# Nanobody mutations at the surface of a Spongiactinospora anti-sigma factor antagonist

The target is an anti-sigma factor antagonist from Spongiactinospora, or possibly one domain of it.

Target sequence: MDDDTLTIATATRHGVLVVRPAGRLVWNTAGIWHSWLETLPQDRLDGPVLIDLAELAFLDATGVSCLINAHRHLRRPGAAVAFARPGARVTRWLQVTGLLALLPVFDTTEAALRSLLRPMVTP

The binder is a nanobody (VHH), numbered sequentially rather than by an antibody scheme.

Starting binder sequence: QVQLQESGGGLVQPGGSLRLSCAASGLTSSMNAMSWYRQAPGKERELVATTVNPGGVTQYADSVKGRFTISRDNAKNTVSLQMNSLKPEDTAVYYCNLVVFRGDSGEKYWGQGTQVTVSS

The predicted pose of the binder on its target:
Amino acid sequence: MDDDTLTIATATRHGVLVVRPAGRLVWNTAGIWHSWLETLPQDRLDGPVLIDLAELAFLDATGVSCLINAHRHLRRPGAAVAFARPGARVTRWLQVTGLLALLPVFDTTEAALRSLLRPMVTP
Amino acid sequence: QVQLQESGGGLVQPGGSLRLSCAASGLTSSMNAMSWYRQAPGKERELVATTVNPGGVTQYADSVKGRFTISRDNAKNTVSLQMNSLKPEDTAVYYCNLVVFRGDSGEKYWGQGTQVTVSS
């Protein structure tokens, strides 16, 4: 598409920062993503993060790199990062690259939130 | 047209090191992922490490973090896996994998595998 765009919305749910990229995360929109990550206020980063992929229509190889980098950048001791609701195209890319086995990806927001809010000490 | 050739497998004692290498011939796209998978007898093939271009971002399975390092030479289209502090559970056939991103689709290529055996 000649009109590649990316927007990023945020919200807080149950102490989790929810980040929702919308549009296309690709080679020529990656700068928007990187700029957003670098300008994210520290007071929004003291808890777990959920990256909600439901409105991400497309991603290319650069976009895959962007998601890996966000996972690494946003993780902290005691504060995990998860992904939720990838569409069919995004899921296929995560499957083909093998990243579904390496990244915490969930079908629903609720499952991701349960994982992120689980106590560190488990039975 | 794309072909992958692994090398560097062998027999090594626990605690030892090996370096695997995989050369991709015929690769013309800079938008790709190169990965190492492994498969132990009776187990399913599992992703060990991946590197994604552009950006060169890497990711590892938890079982190898801190011990294995994936690296890539884009000029030679070669990916390497430096394996340190090897354990018997690392014994497997290691496969090079390439995914080429082409618009909405990906083309997946596999090497033939190289055996790594960690045994005293």
């Amino acid at each position: 598409m000649d009109d590649d765009t990316l927007t990023i919305a945020t919200a807080t749910r149950h102490g989790v920062l929810v980040v929702r990229p919308a549009g296309r995360l690709v080679w020529n929109t990656a700068g928007i993503w990187h700029s957003w990550l670098e300008t994210l206020p520290q007071d929004r980063l003291d808890g777990p993060v959920l990256i909600d992929l439901a409105e991400l229509a497309f991603l290319d190889a650069t976009g895959v790199s962007c998601l890996i980098n966000a996972h690494r950048h946003l993780r902290r001791p005691g504060a995990a990062v998860a992904f939720a609701r990838p569409g069919a195209r995004v899921t296929r890319w995560l499957q083909v690259t093998g990243l579904l086995a390496l990244l915490p990806v969930f079908d629903t927001t609720e499952a991701a939130l349960r994982s992120l809010l689980r106590p560190m000490v488990t039975p | 047209q794309v072909q992958l050739q692994e090398s560097g497998g062998g027999l090594v004692q626990p605690g030892g090191s090996l370096r695997l290498s995989c050369a991709a011939s015929g690769l013309t796209s800079s938008m790709n992922a190169m990965s190492w998978y492994r498969q132990a007898p009776g187990k399913e093939r599992e992703l060990v490490a991946t590197t994604v271009n552009p950006g060169g971002v890497t990711q590892y399975a938890d079982s190898v973090k801190g011990r294995f390092t994936i690296s890539r030479d884009n000029a030679k289209n070669t990916v390497s896996l430096q394996m340190n502090s090897l354990k018997p559970e690392d014994t497997a056939v290691y496969y090079c994998n390439l995914v080429v991103f082409r618009g909405d689709s990906g083309e997946k290529y596999w090497g033939q595998g190289t055996q790594v055996t960690v045994s005293s």

The site is mostly helical. Target residues Ala61, Val64, Ile68, Trp93, Val96, Leu99 and Leu102 offer nonpolar surface, accompanied by polar Ser65 and Thr97 and charged Asp60, Arg72, Arg89 and Arg92. All structures and outcomes here come from computation, not from an assay. Each candidate is made from, and compared with, the best design so far.

## Candidate 1: Gly55Val

Binder Gly55, in CDR2, has no consistent contact with the target. Gly55Val is evaluated for its predicted effect on binding, and the call is unfavorable. The variant cannot be placed reliably on the target, so contacts offer no explanation, although a β-branched residue may strain this loop. Gly55 stays.

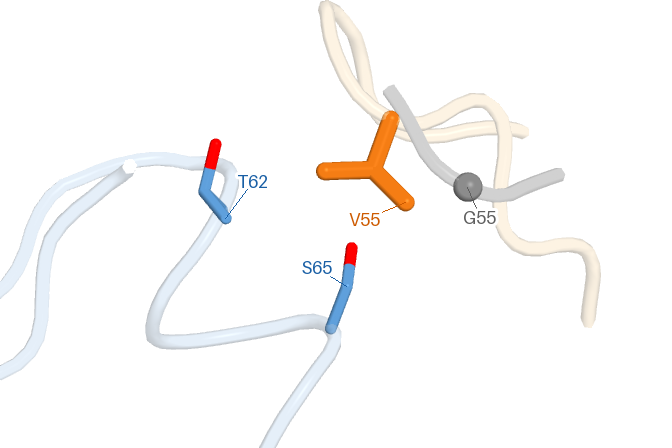
Gly55Val near target Thr62 and Ser65, with the old side chain gray, the new one orange and target residues blue. These views use one predicted model apiece and draw its polar contacts as dashes; the discussion ignores those that don't recur across predictions.

## Candidate 2: Gln59Arg

Binder Gln59, in CDR2, rests against target Leu102. As a variant of the starting design, Gln59Arg is predicted to be a weaker binder and is dropped. Its bound position is uncertain. A positive charge may be poorly suited to nonpolar surface near target Arg72 and Arg75.

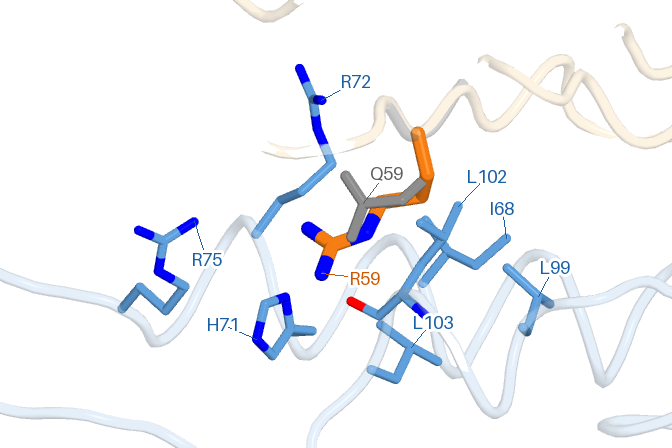
Gln59Arg, laid onto the earlier design's pose, with target Ile68, His71, Arg72, Arg75, Leu99, Leu102 and Leu103.

## Candidate 3: Met31Glu

Binder Met31, in CDR1, lies against target Ala61. If Met31Glu is applied, predicted binding goes up sharply, and the mutation is kept. Glu31 still contacts Ala61 but brings its negative charge close to target Asp60. That would ordinarily be repulsive, so the contacts do not explain the gain.

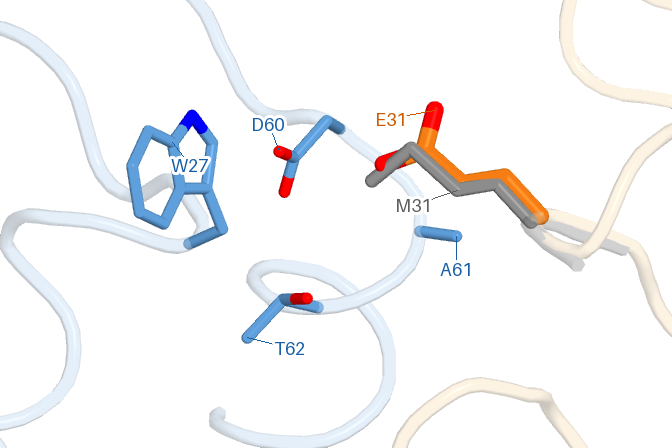
Met31Glu with target Trp27, Asp60, Ala61 and Thr62.

## Candidate 4: Ser105Asp

Binder Ser105, in CDR3, grazes target Arg92 and Trp93. Introducing Ser105Asp leaves predicted binding about the same, and it is not adopted here. Asp105 is just as loosely engaged and forms no salt bridge, which may be why its charge adds little.

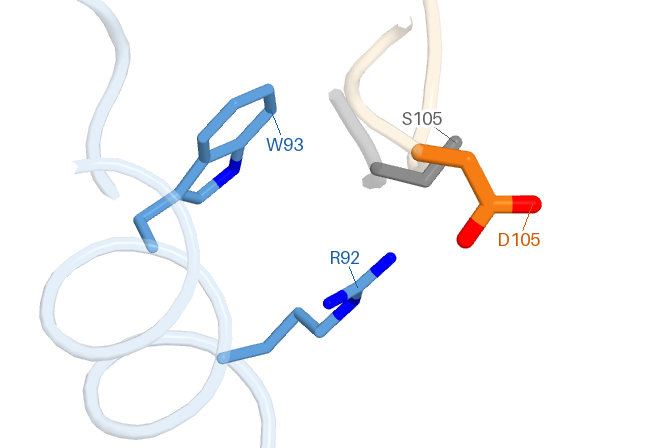
Ser105Asp with target Arg92 and Trp93.

## Candidate 5: Pro54Gly

Binder Pro54, in CDR2, contacts target Ala61, and its backbone hydrogen-bonds to target Ser65. For Pro54Gly, the computed effect on binding is unfavorable. Gly54 loses both interactions, while binder Glu31 trades its packing against Ala61 for a hydrogen bond to that residue's backbone. The rigid proline ring probably holds the loop in position, and it is retained.

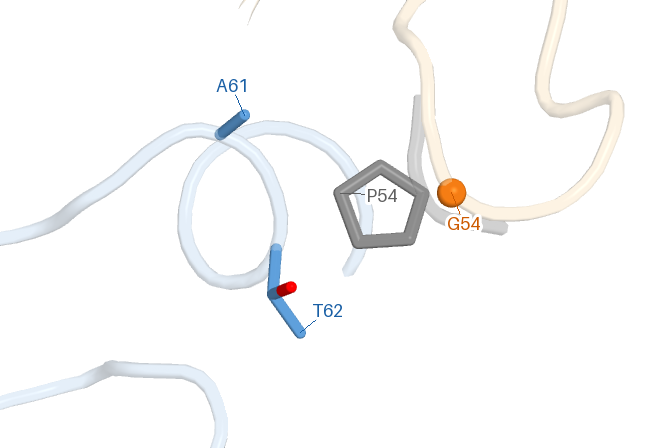
Pro54Gly with target Ala61 and Thr62.

## Candidate 6: Gln59Met

In the best design so far, binder Gln59 touches target Leu99 and Leu102. The Gln59Met variant is predicted to be an about equally effective binder and is set aside. Met59 additionally reaches target Ile68 and Leu103, but this wider nonpolar contact seems insufficient by itself.

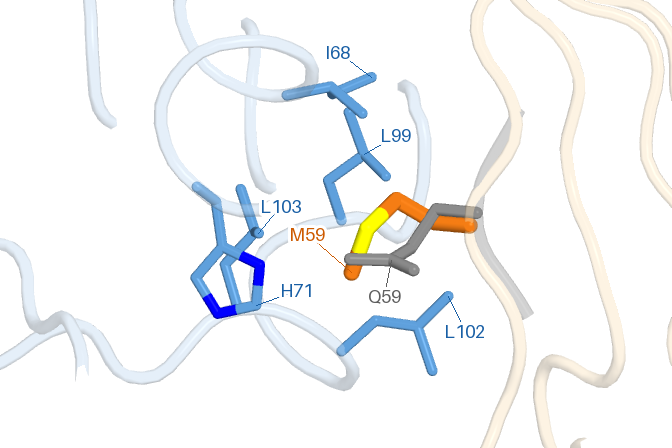
Gln59Met with target Ile68, His71, Leu99, Leu102 and Leu103.

## Candidate 7: Gln59Val

Gln59Val puts a short, branched side chain in place of the binder glutamine that meets target Leu99 and Leu102. If it is applied, predicted binding stays essentially flat, so Gln59 remains. Val59 keeps both leucines and adds target Ile68. The position appears to accept uncharged side chains of different shapes.

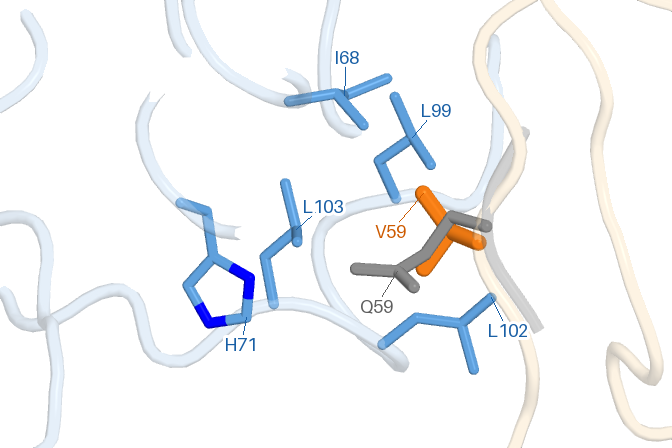
Gln59Val with target Ile68, His71, Leu99, Leu102 and Leu103.

## Candidate 8: Gln59Met, Val100Ile and Ser105Asp

This candidate combines Gln59Met in CDR2 with Val100Ile and Ser105Asp in CDR3. Beforehand, binder Gln59 contacts target Leu99 and Leu102, Val100 has no lasting target contact, and Ser105 skims target Arg92 and Trp93. Introducing the set raises predicted binding, and all three are carried forward.

Met59 again adds target Ile68 and Leu103, Ile100 lightly touches Trp93, and Asp105 now forms a salt bridge with Arg92. Gln59Met and Ser105Asp are each neutral alone, and Val100Ile is not tested separately. The mutations may cooperate, but none can be credited individually.

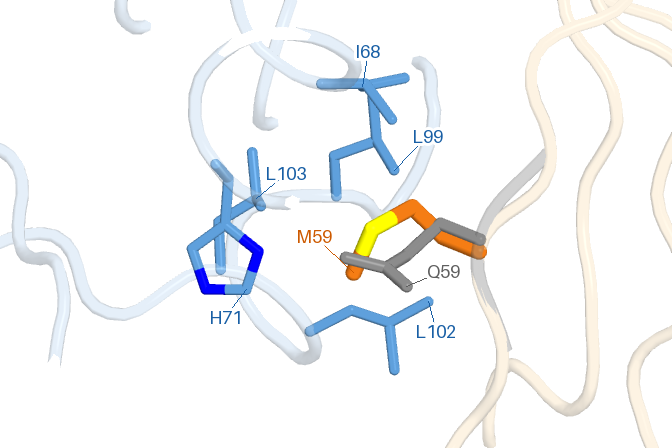
Gln59Met with target Ile68, His71, Leu99, Leu102 and Leu103.

## Candidate 9: Val57Ala

Binder Val57, in CDR2, sits against target Ser65 and Ile68. Val57Ala is evaluated for its predicted effect on binding, and the call is favorable, so it is kept. Ala57 preserves both contacts. Binder Val52 gains packing against target Ala61 and a backbone hydrogen bond to Ser65, and the backbone of binder Asp104 bonds to target Arg89. The smaller side chain plausibly lets CDR2 settle closer to the helix.

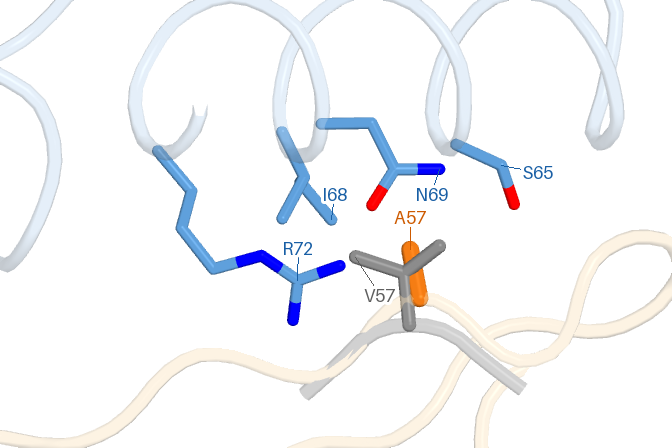
Val57Ala with target Ser65, Ile68, Asn69 and Arg72.

## Candidate 10: Gly106Ala

Binder Gly106, in CDR3, only brushes target Trp93. As a variant of the best design so far, Gly106Ala is a weaker binder in the prediction and is discarded. Ala106 contacts target Trp93 and Val96, while the backbone hydrogen bond of binder Asp104 moves from target Arg89 to Arg92. The added methyl may disturb a loop shape that depends on glycine.

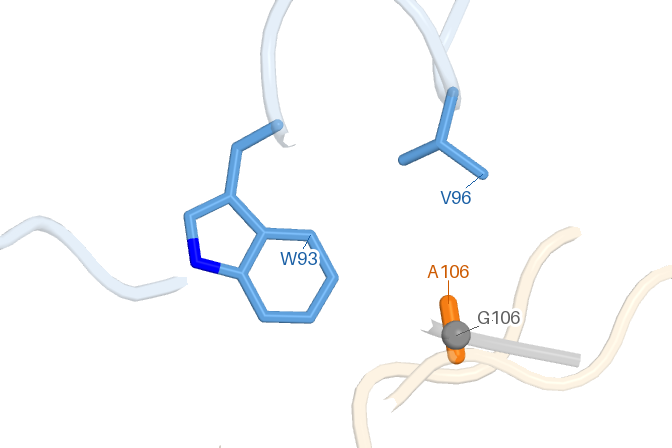
Gly106Ala with target Trp93 and Val96.

## Candidate 11: Thr50Ile

Binder Thr50, in CDR2, makes marginal contact with target Leu99. If Thr50Ile is applied, predicted binding goes up, and the mutation is adopted. Ile50 packs against target Thr97 and Leu99, although binder Met59 loses target Ile68. Exchanging a hydroxyl for a larger hydrocarbon group probably fills this largely nonpolar space better.

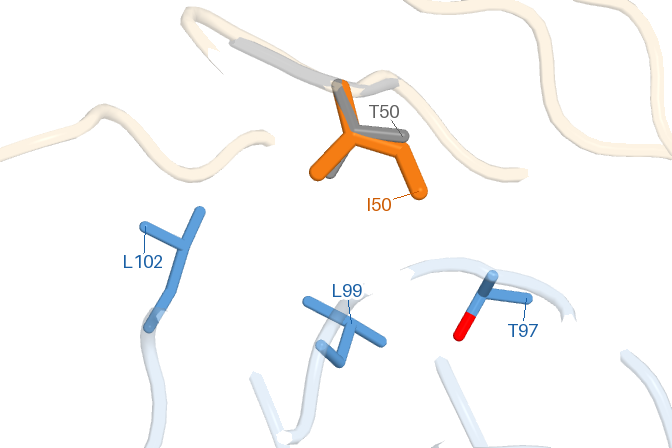
Thr50Ile with target Thr97, Leu99 and Leu102.

## Candidate 12: Gly55Phe

Binder Gly55 now lies at the fringe of target Ser65. Introducing Gly55Phe leaves predicted binding largely intact, and glycine is retained. Phe55 rests on Ser65, but binder Pro54 loses its backbone hydrogen bond to that serine, so the changes may cancel. Bulk alone seems unlikely to explain the valine result, though that comes from an earlier design.

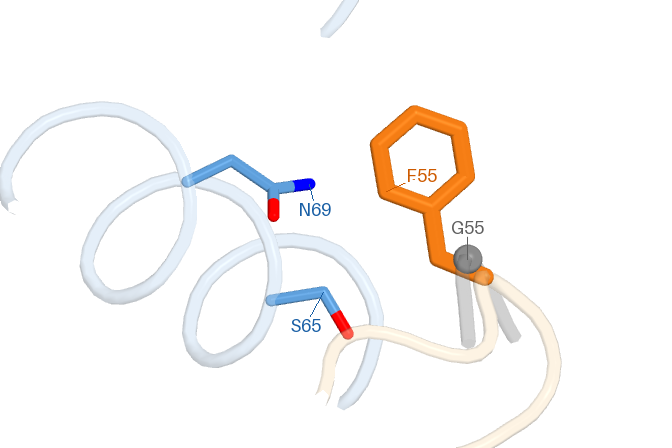
Gly55Phe with target Ser65 and Asn69.

## Candidate 13: Ile50Gly

Binder Ile50 is seated against target Thr97 and Leu99. For Ile50Gly, the computed effect on binding is strongly unfavorable, and Ile50 stays. Gly50 has no stable target contact. Binder Met59 loses target Leu103, binder Val99 loses target Thr97, and binder Lys108 no longer bonds to the backbone of target Val96. Binder Asp105 gains packing against target Arg92, apparently too little to offset a likely cavity at position 50.

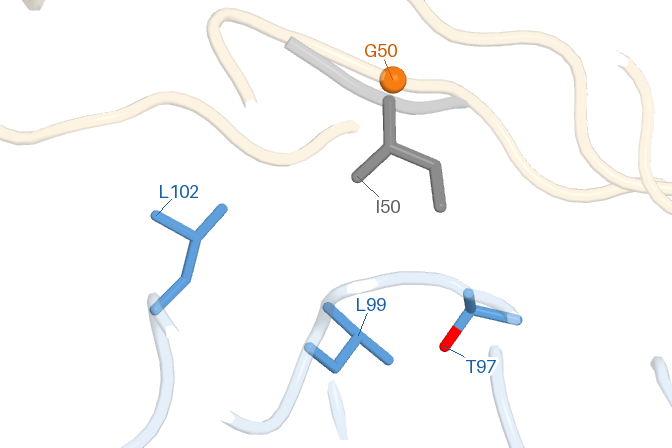
Ile50Gly with target Thr97, Leu99 and Leu102.

## Candidate 14: Ala33Val

Binder Ala33, in CDR1, just reaches target Thr97. The Ala33Val variant is predicted to be a much weaker binder and is not kept. Val33 makes no better contact, while binder Val52, Met59 and Val99 lose target Val64, Leu99 and Thr97, respectively. The extra bulk may crowd neighboring binder residues out of position.

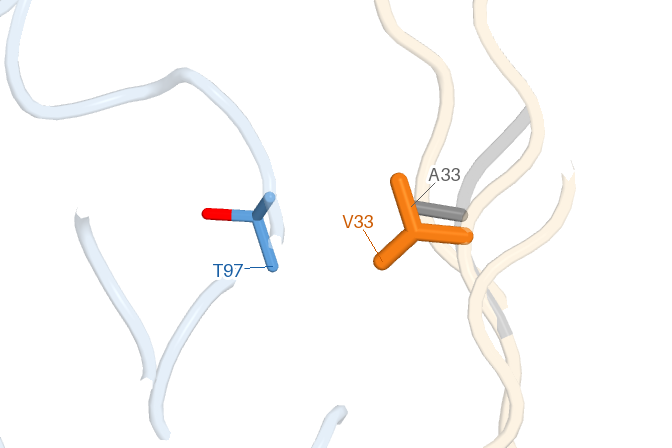
Ala33Val with target Thr97.

## Candidate 15: Thr58Ser

Binder Thr58, in CDR2, hydrogen-bonds through its backbone to target Arg72. If Thr58Ser is applied, predicted binding stays roughly flat, and Thr58 remains. Ser58 only grazes target Ile68 and Arg72, and binder Val52 and Met59 lose target Val64 and Leu99. These interactions appear dispensable here, so the same two packing losses are unlikely to explain the Ala33Val result by themselves.

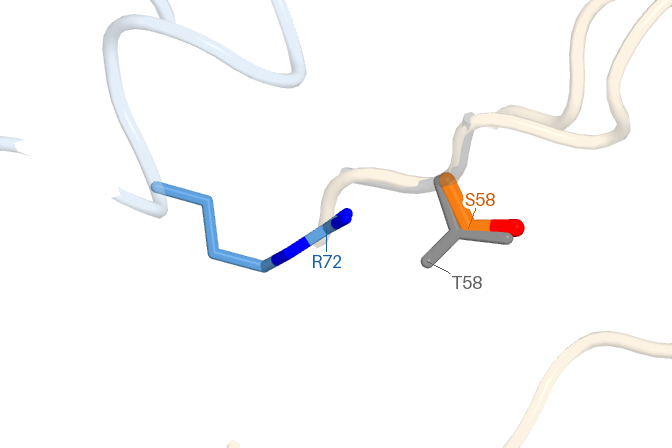
Thr58Ser with target Arg72.

## Candidate 16: Phe101Asp

Binder Phe101, in CDR3, spans target Ala61, Val64, Trp93 and Thr97. Introducing Phe101Asp lowers predicted binding, and it is dropped. Asp101 contacts target Asp60 and Trp93 and hydrogen-bonds to the backbone of Ala61. Binder Glu31 loses its packing against Ala61, and binder Asp105 its backbone bond to target Arg92. A small carboxylate probably cannot replace the ring's nonpolar coverage, particularly beside an acidic residue.

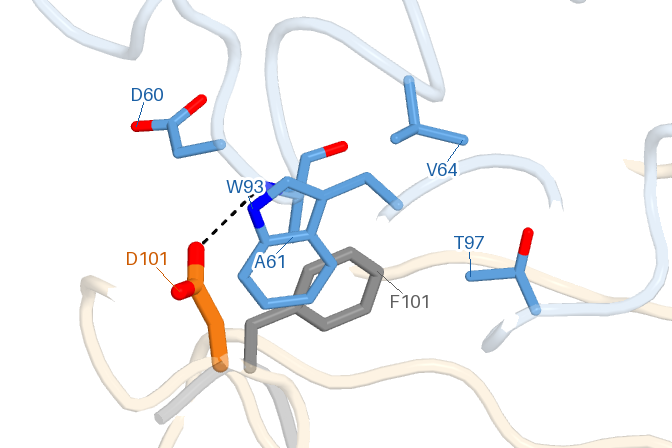
Phe101Asp with target Asp60, Ala61, Val64, Trp93 and Thr97.

## The final design

The best design overall is candidate 11, carrying Met31Glu, Thr50Ile, Val57Ala, Gln59Met, Val100Ile and Ser105Asp. Its interface is modelled with confidence, and it is predicted to bind far better than the starting nanobody.

Final binder sequence: QVQLQESGGGLVQPGGSLRLSCAASGLTSSENAMSWYRQAPGKERELVAITVNPGGATMYADSVKGRFTISRDNAKNTVSLQMNSLKPEDTAVYYCNLVIFRGDDGEKYWGQGTQVTVSS

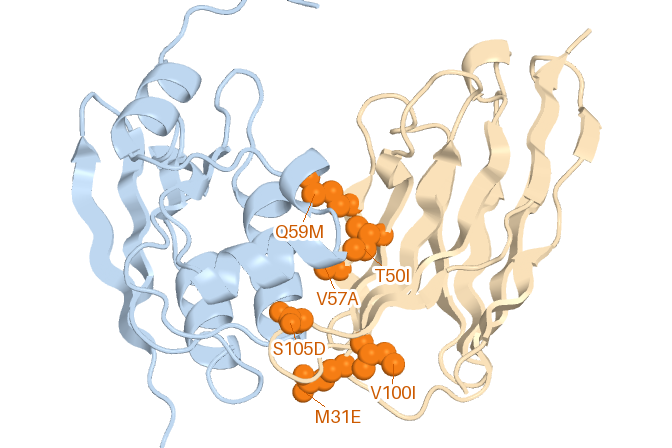
The final complex, with the target pale blue, the binder pale orange and side chains that differ from the start as orange spheres.

## What this target wants from a binder

The predictions favor a closely fitted nonpolar center. Binder position 50 is best served by a substantial aliphatic side chain against target Thr97 and Leu99, and position 101 by an aromatic ring across target Ala61, Val64, Trp93 and Thr97. Uncharged residues suit position 59, beside the target's leucines. Binder Leu47, Val52 and Val99 add further packing but are not varied.

Around this center, the predictions favor small residues at binder positions 33, 57 and 106, and proline at 54 to support a backbone hydrogen bond to target Ser65. Binder Asp105 pairs with target Arg92, though a predicted gain appears only in combination with other mutations. Glutamate is strongly favored over methionine at binder position 31, for reasons that remain unclear.

The changes to avoid in the binder, by these predictions, are glycine at 50 or 54, valine at 33 or 55, arginine at 59, aspartate at 101 and alanine at 106. Additional contact alone does not ensure better predicted binding, because a new side chain can also displace its neighbors.